Interviewer: The target is a YacL family protein from Pasteurella skyensis, possibly a single domain of it: MEYQFTRTALGMIAKCSMEHEAFAYWINNELEGTSDLTLILNKVAECKKVYPSPFEWSLKGKEYSLYIENDEVTVKANNLAATNIEKEQLEEGFDFYTQESFAICGIDDFEQFLLAYQSF

The starting nanobody, numbered sequentially along its chain, is: QVQLQESGGGLVQAGGSLRLSCAASGRTSRVHLMGWFRQAPGKEREFVATVNSLIDITVYADFVKGRFTLSRDNAKNMVYLQMNSLKPEDTAVYYCGASRGTRPTTKEEEYDYWGQGTQVTVSS

Co-folded model of the target and the binder:
């Protein structure tokens, strides 16, 4: 997972690699203050402490929701609907839509992303 | 280590229907993509349909033209292929494939696990 942070006049902006763009959209638009970040980091620590025992936690946002399930973290757009497409449509660039609508990474990569965001 | 087991194949007359099932077992928690390929005698294995469990995106081969419906039961780690309006050219061995990749794909080399296949024979 690759990411970069930039300070602007309007605040901090995260950018993530193409496969993980939804994490950037989530953190830029859904994370409200340091209390949310602290809550999420505490849940990540709790998840890692009990692994490999099952762990499940989620945080619903306005447009994106975060899911921690065992050793994986997922971000999904709240308006993402079940979609049937043909092979030709996939080859013509449906990937851009899915890259903006969801992403997944390991719990350790997610923790590093949050810690980097926190310390920037 | 993921094992895939197909079932539901058989002999059916043209215009008929079959429902194929694929059960995934083993370390299935990171299996996000499950789908079907088929291989007729003397032909290359070809993509039929696949579904991504993260975002419920289902991809169909162009030849399906609404005749087949793929569904997934994440709680049971099952996928089902409902095949309607079957034609003799649908005769093939149908293989269930699974991938730990996070995006839909129609390329067989991007699937990590395969079942043994189930024969579908459509008579005229």
């Amino acid at each position: 997972m690759e990411y970069q942070f930039t300070r602007t006049a309007l605040g901090m902006i995260a950018k993530c690699s193409m496969e993980h763009e939804a994490f950037a959209y989530w953190i830029n638009n859904e994370l409200e203050g340091t209390s949310d970040l602290t809550l999420i980091l505490n849940k990540v620590a709790e998840c890692k402490k009990v692994y490999p025992s099952p762990f499940e936690w989620s945080l619903k946002g306005k447009e994106y929701s975060l899911y921690i399930e065992n050793d994986e973290v997922t971000v999904k757009a709240n308006n993402l609907a079940a979609t049937n497409i043909e092979k030709e449509q996939l080859e013509e660039g449906f990937d851009f839509y899915t890259q903006e609508s969801f992403a997944i990474c390991g719990i350790d990569d997610f923790e590093q992303f949050l810690l980097a965001y926190q310390s920037f | 280590q993921v094992q895939l087991q197909e079932s539901g194949g058989g002999l059916v007359q043209a215009g008929g229907s079959l429902r194929l099932s694929c059960a995934a077992s083993g370390r299935t928690s990171r299996v996000h993509l499950m789908g079907w390929f088929r291989q007729a005698p003397g032909k290359e294995r070809e993509f039929v349909a696949t579904v991504n469990s993260l975002i419920d995106i289902t991809v169909y081969a162009d030849f399906v033209k609404g005749r087949f419906t793929l569904s997934r039961d994440n709680a049971k780690n099952m996928v089902y292929l409902q095949m309607n309006s079957l034609k003799p050219e649908d005769t093939a061995v149908y293989y269930c494939g699974a991938s730990r990749g996070t995006r839909p794909t129609t390329k067989e080399e991007e699937y990590d696990y395969w079942g043994q296949g189930t024969q579908v024979t459509v008579s005229s």

Designer: The structures and all effects on binding come from a computational prediction of the interface, not from measurement.

Interviewer: What does R30H+N52F do?

Designer: It is expected to enhance affinity greatly and becomes the reference. In CDR1, R30 forms salt bridges with target D71 and E72, whereas H30 hydrogen-bonds to D71 and still rests against E72. In CDR2, N52 has no consistent partner, but F52 lies against target F102. That added aromatic contact is a plausible source of the gain, though the two replacements cannot be credited separately.

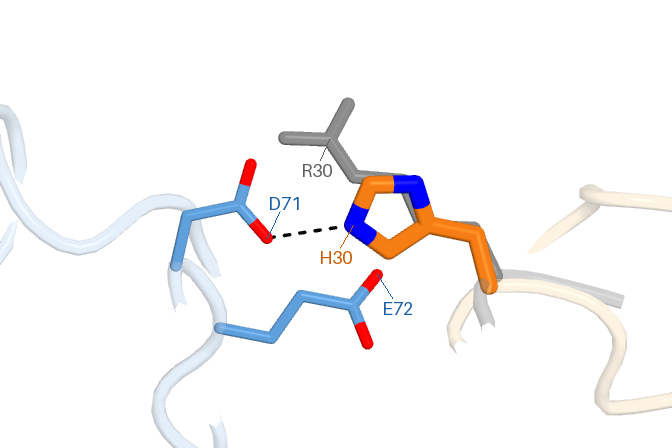
R30H beside target D71 and E72, with the old side chain gray, the new one orange and target residues blue. Throughout, dashed lines are the polar contacts of just the one model drawn; the description keeps to bonds found in a majority of the models.

Interviewer: How does T58E+V59L fare?

Designer: It ranks far lower. In the reference, the backbone of CDR2 residue T58 hydrogen-bonds to target T83 and I85, like one strand pairing with another, while V59 nestles against target I85 and L90. The variant cannot be placed reliably on the target. Added charge or added bulk might disturb the pairing.

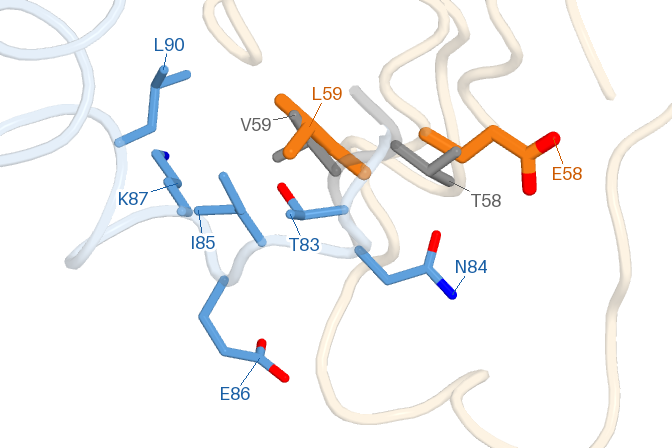
T58E+V59L with target residues T83 through K87 and L90.

Interviewer: And I57A, in the same loop?

Designer: It is predicted to bind much worse. I57 sits against the hydrophobic side chains of target I85 and F94, and with alanine the binding arrangement becomes uncertain. A methyl group is probably too small to cover that patch.

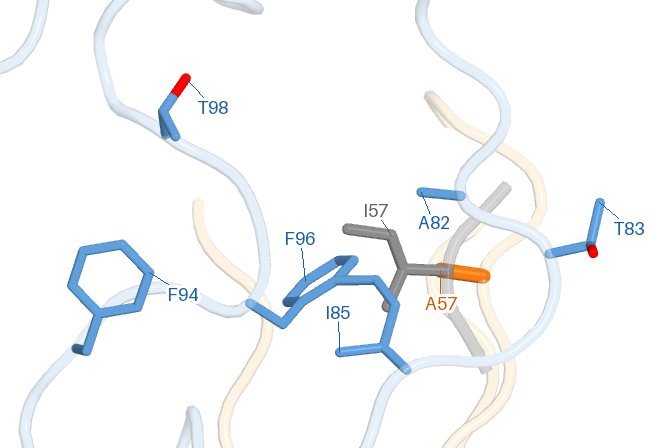
I57A near target T83, I85, F94 and F96.

Interviewer: What happens with H30Y?

Designer: It ranks about level, so the reference keeps histidine. Tyrosine also hydrogen-bonds to target D71 and lies against E72. It adds close contact with D71, while binder L54 loses touch with target I104. Either polar ring seems to suit this acidic spot.

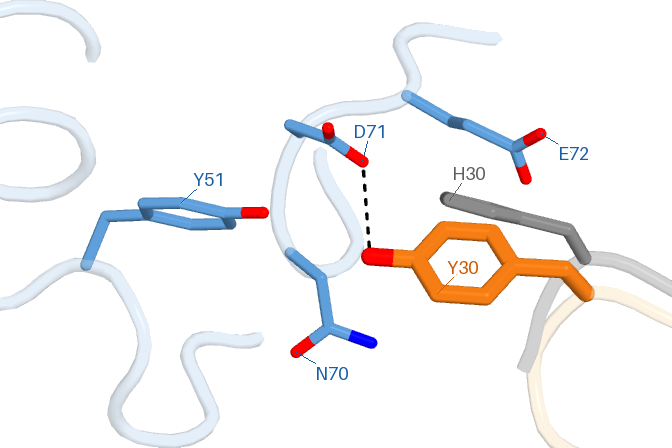
H30Y with target Y51, N70, D71 and E72.

Interviewer: What about T102R, in CDR3?

Designer: It comes out ahead in the prediction and is the new reference. Threonine touches only target I104. Arginine keeps that contact and reaches target E72 to form a salt bridge, which likely outweighs binder L54 slipping away from the same I104.

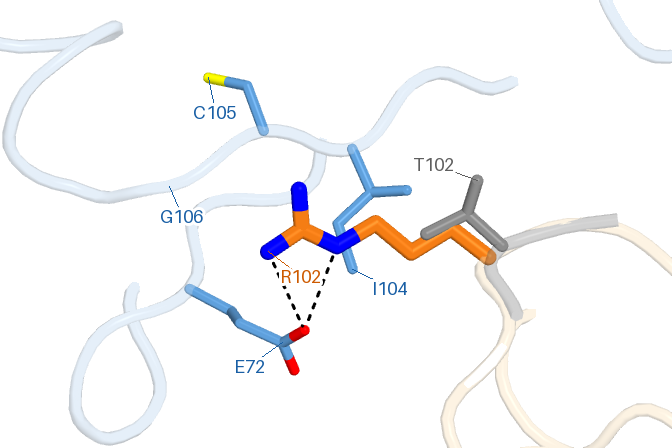
T102R beside target E72, I104, C105 and G106.

Interviewer: How does F52G+R103H compare?

Designer: It is expected to be a much weaker binder. Glycine removes the ring that meets target F102, and histidine replaces a CDR3 arginine that only grazes target D95. No dependable arrangement of the complex emerges. Losing the ring is a natural suspect, but the replacement at binder position 103 may matter too.

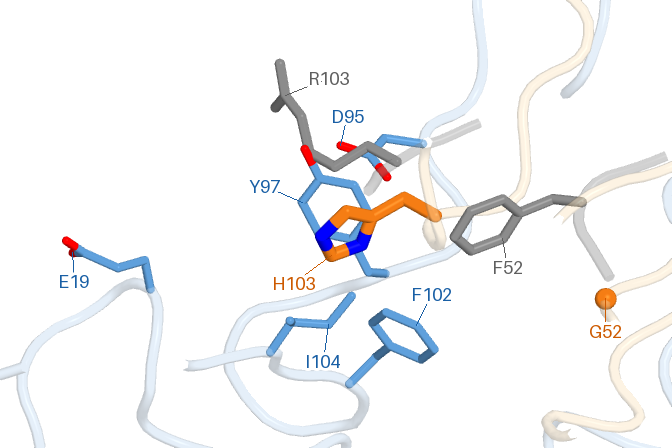
F52G+R103H near target E19, D95, F102 and I104.

Interviewer: What is the result for V59R?

Designer: It is expected to reduce affinity sharply. Valine fits against target I85 and L90, and with arginine the nanobody has no clear placement. A long, charged side chain is presumably hard to accommodate in this hydrophobic recess.

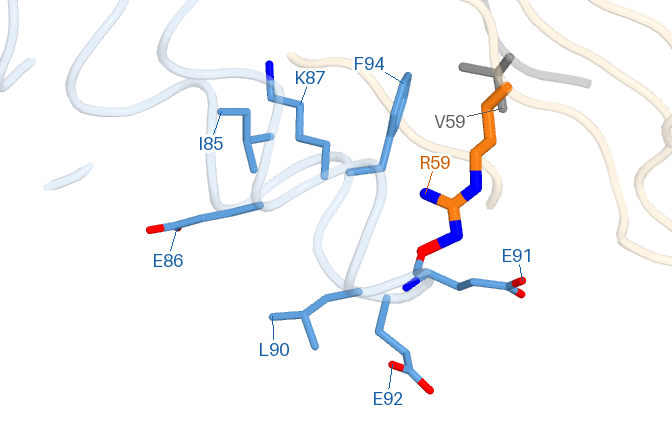
V59R among target I85, K87, L90 and F94.

Interviewer: And L54V?

Designer: It is predicted to bind better and takes over as the reference. Like leucine, valine at this CDR2 position makes a backbone hydrogen bond to target K76 and touches target F102, but it also restores the contact with target I104. Meanwhile, binder H30 settles against target E69 and gains hydrogen bonds to the E69 backbone and to E72. The shorter side chain may let both loops seat more closely.

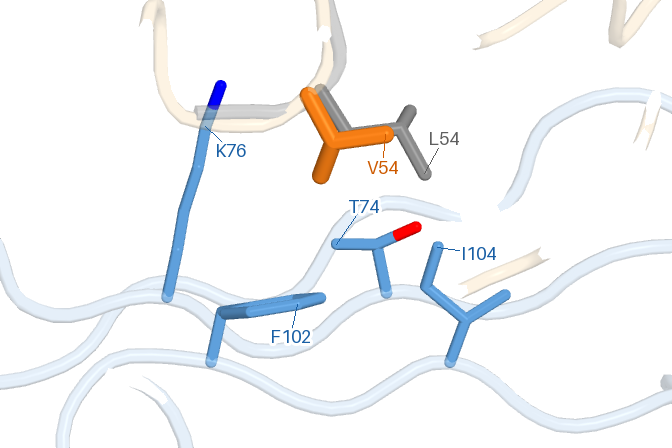
L54V with target T74, K76, F102 and I104.

Interviewer: Where does R102F land?

Designer: It comes out behind in the prediction. In the current reference, R102 lies along target E72, I104 and C105 and forms a salt bridge with E72. Phenylalanine still touches E72 and I104, but it misses C105 and has no charge to offer, which probably explains the drop.

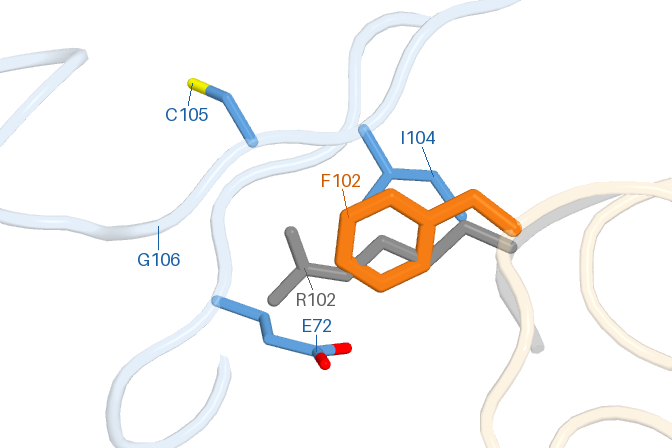
R102F beside target E72, I104 and C105.

Interviewer: What about R102I?

Designer: That also ranks lower. Isoleucine retains only the contact with target I104, much like the original threonine. Hydrophobic surface apparently cannot substitute for arginine's reach and its pairing with target E72.

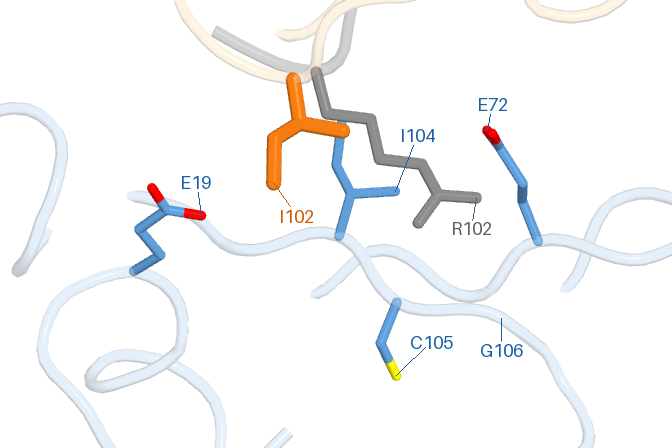
R102I near target E19, E72, I104 and C105.

Interviewer: How does V59H do?

Designer: It is predicted to bind far worse. V59 touches target I85, K87 and L90 in the reference, while histidine meets L90 and F94, and the nanobody shifts. Binder P104 gains contact with target F94, but framework residue F47 leaves target K87, and binder D56 loses both its contact with target A82 and its backbone bond to T83. The larger, polar ring seems to pry the strand pairing partly open.

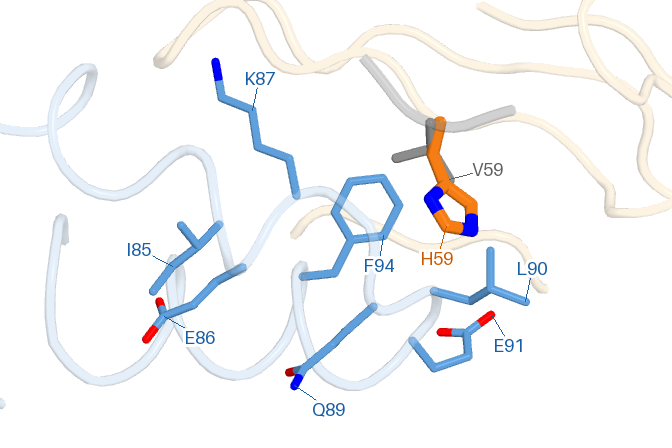
V59H among target I85, K87, L90 and F94.

Interviewer: What does T106N bring?

Designer: It is expected to reduce affinity. This CDR3 threonine rests on target K87. Asparagine keeps that contact, adds L90 and hydrogen-bonds to E91. Binder R103 leaves target F102 for contact with E19 and a salt bridge with D95, and binder I55 loses target T98. The new polar bonds may not repay the packing given up around T98 and F102.

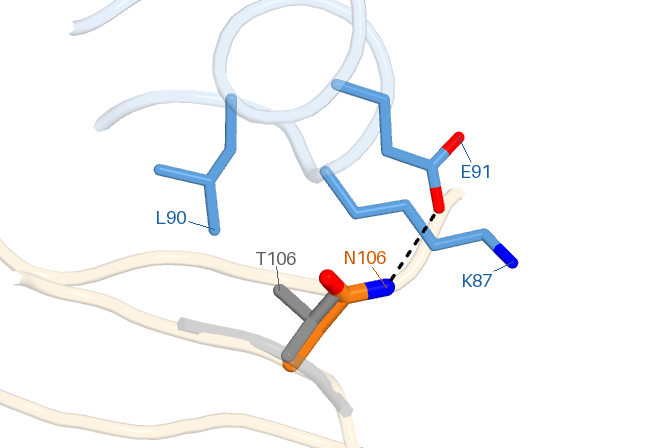
T106N with target K87, L90 and E91.

Interviewer: And P104T?

Designer: It ranks much lower. The CDR3 proline leans on target L90, and with threonine the prediction cannot settle on a binding arrangement. Proline offers a nonpolar ring and restricts the backbone, so the replacement could cost both packing and loop shape.

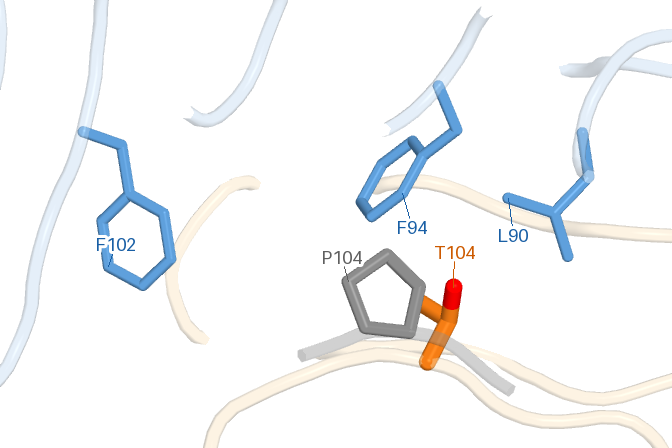
P104T near target L90, F94 and F102.

Interviewer: What is the effect of T58D?

Designer: It is expected to be a weaker binder. Aspartate preserves the backbone hydrogen bonds to target T83 and I85, but neighbouring binder I57 loses contact with I85. Threonine favors an extended strand more than aspartate does, so it may hold its neighbour in place better.

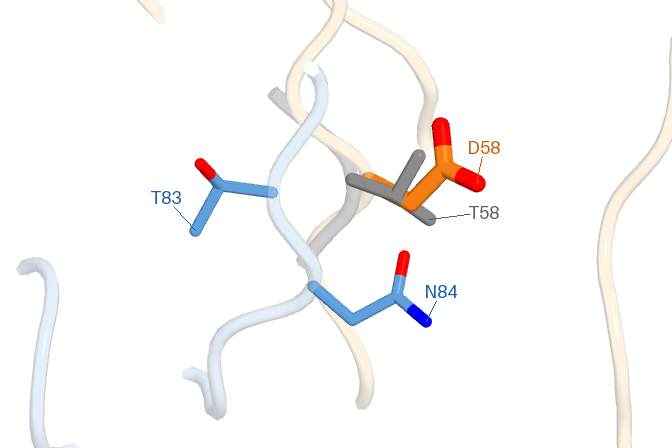
T58D alongside target T83 and N84.

Interviewer: How does I55L+T105R turn out?

Designer: It falls far behind in the prediction. In CDR2, I55 touches target L80, T98 and F102, and leucine keeps the last two but trades L80 for K76. In CDR3, T105 only brushes target L90, while arginine forms a salt bridge with target E19. That new bridge does not rescue the pair. Losing L80 may hurt, but neither replacement is seen alone.

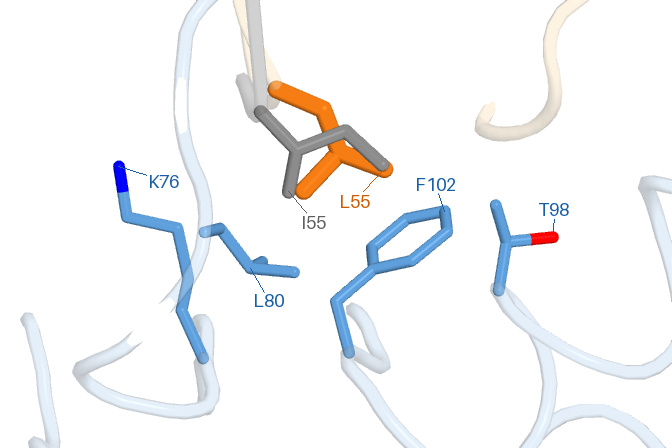
I55L with target K76, L80, T98 and F102.

Interviewer: What about D56R?

Designer: Predicted affinity is essentially unchanged, and the reference keeps aspartate. Both residues touch target A82 and make a backbone hydrogen bond to T83. Since reversing the charge matters so little, this CDR2 position seems to work mainly through its backbone.

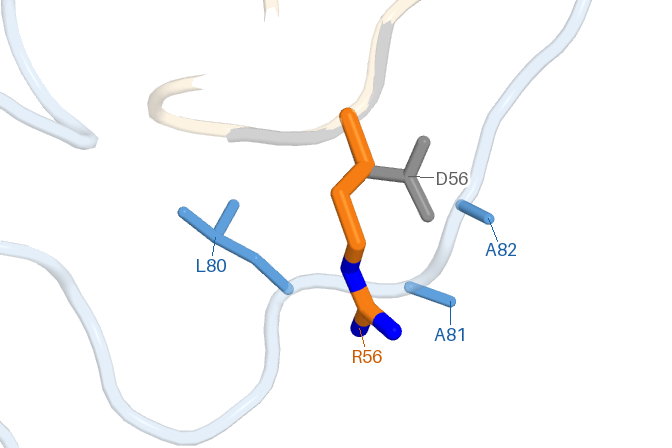
D56R beside target L80, A81 and A82.

Interviewer: And I57E?

Designer: It is expected to reduce affinity greatly. Glutamate still touches target I85, but it loses F94 and brings its negative charge close to target D95. Binder I55 also moves from target T98 to Y97, and binder R103 from target F102 to E19. Together with I57A, this suggests the site needs a side chain that is both sizeable and nonpolar.

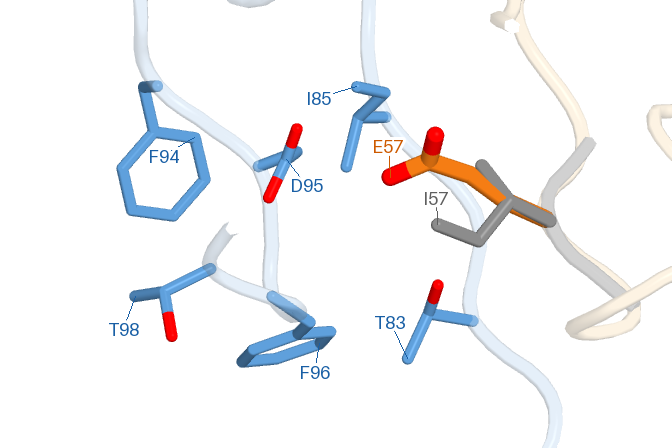
I57E near target I85, F94, D95 and T98.

Interviewer: How does R102K+P104L fare?

Designer: It is predicted to bind much worse. Lysine keeps the positive charge, yet touches only target I104, losing C105 and the salt bridge with E72. Leucine still meets target L90, as proline does. Elsewhere, binder H30 lets go of target E69, and binder V59 of target L90. A shorter reach at one position and an altered loop at the other could both contribute.

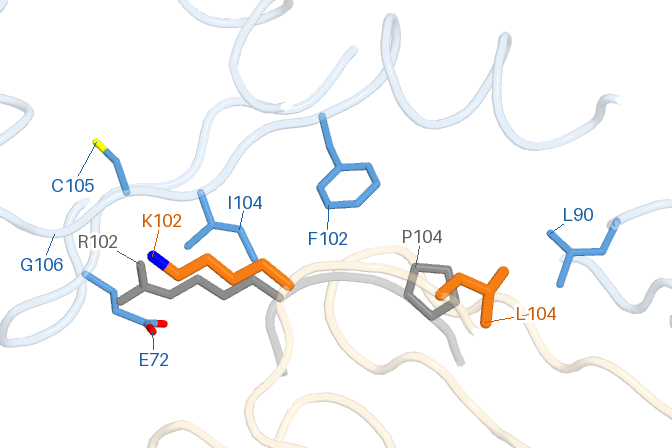
R102K+P104L with target E72, L90, I104 and C105.

Interviewer: Which design is best overall?

Designer: The one carrying R30H+N52F+L54V+T102R. It ranks far higher than the starting nanobody, and its interface is predicted with confidence.

Its sequence is: QVQLQESGGGLVQAGGSLRLSCAASGRTSHVHLMGWFRQAPGKEREFVATVFSVIDITVYADFVKGRFTLSRDNAKNMVYLQMNSLKPEDTAVYYCGASRGRRPTTKEEEYDYWGQGTQVTVSS

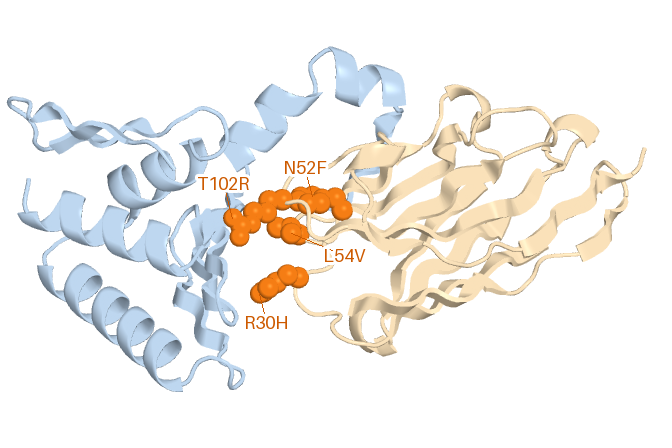
The whole final complex, with the target pale blue, the binder pale orange and side chains that differ from the start as orange spheres.

Interviewer: What does this target want from a binder?

Designer: The predictions favor a CDR2 that runs along the target as a paired strand, with the backbones of binder D56, T58 and framework Y60 bonding to target T83, I85 and K87. That strand needs well-fitted nonpolar side chains: I57 against target I85 and F94, and compact V59 against I85 and L90. Threonine is preferred over aspartate at binder position 58, while position 56 accepts either charge.

Around target F102 and I104, the favored design has F52, V54 and I55, with the clearest evidence for valine over leucine at 54. Toward the acidic patch of target E69, D71 and E72, the predictions favor arginine at binder position 102 and accept histidine or tyrosine at 30. On the helix bearing target K87 and L90, they favor keeping binder P104 and T106.

They argue against shrinking or charging binder position 57, putting larger polar residues at 59, replacing the proline at 104, or making 102 purely hydrophobic. New salt bridges and hydrogen bonds are also best avoided when they come at the expense of existing packing.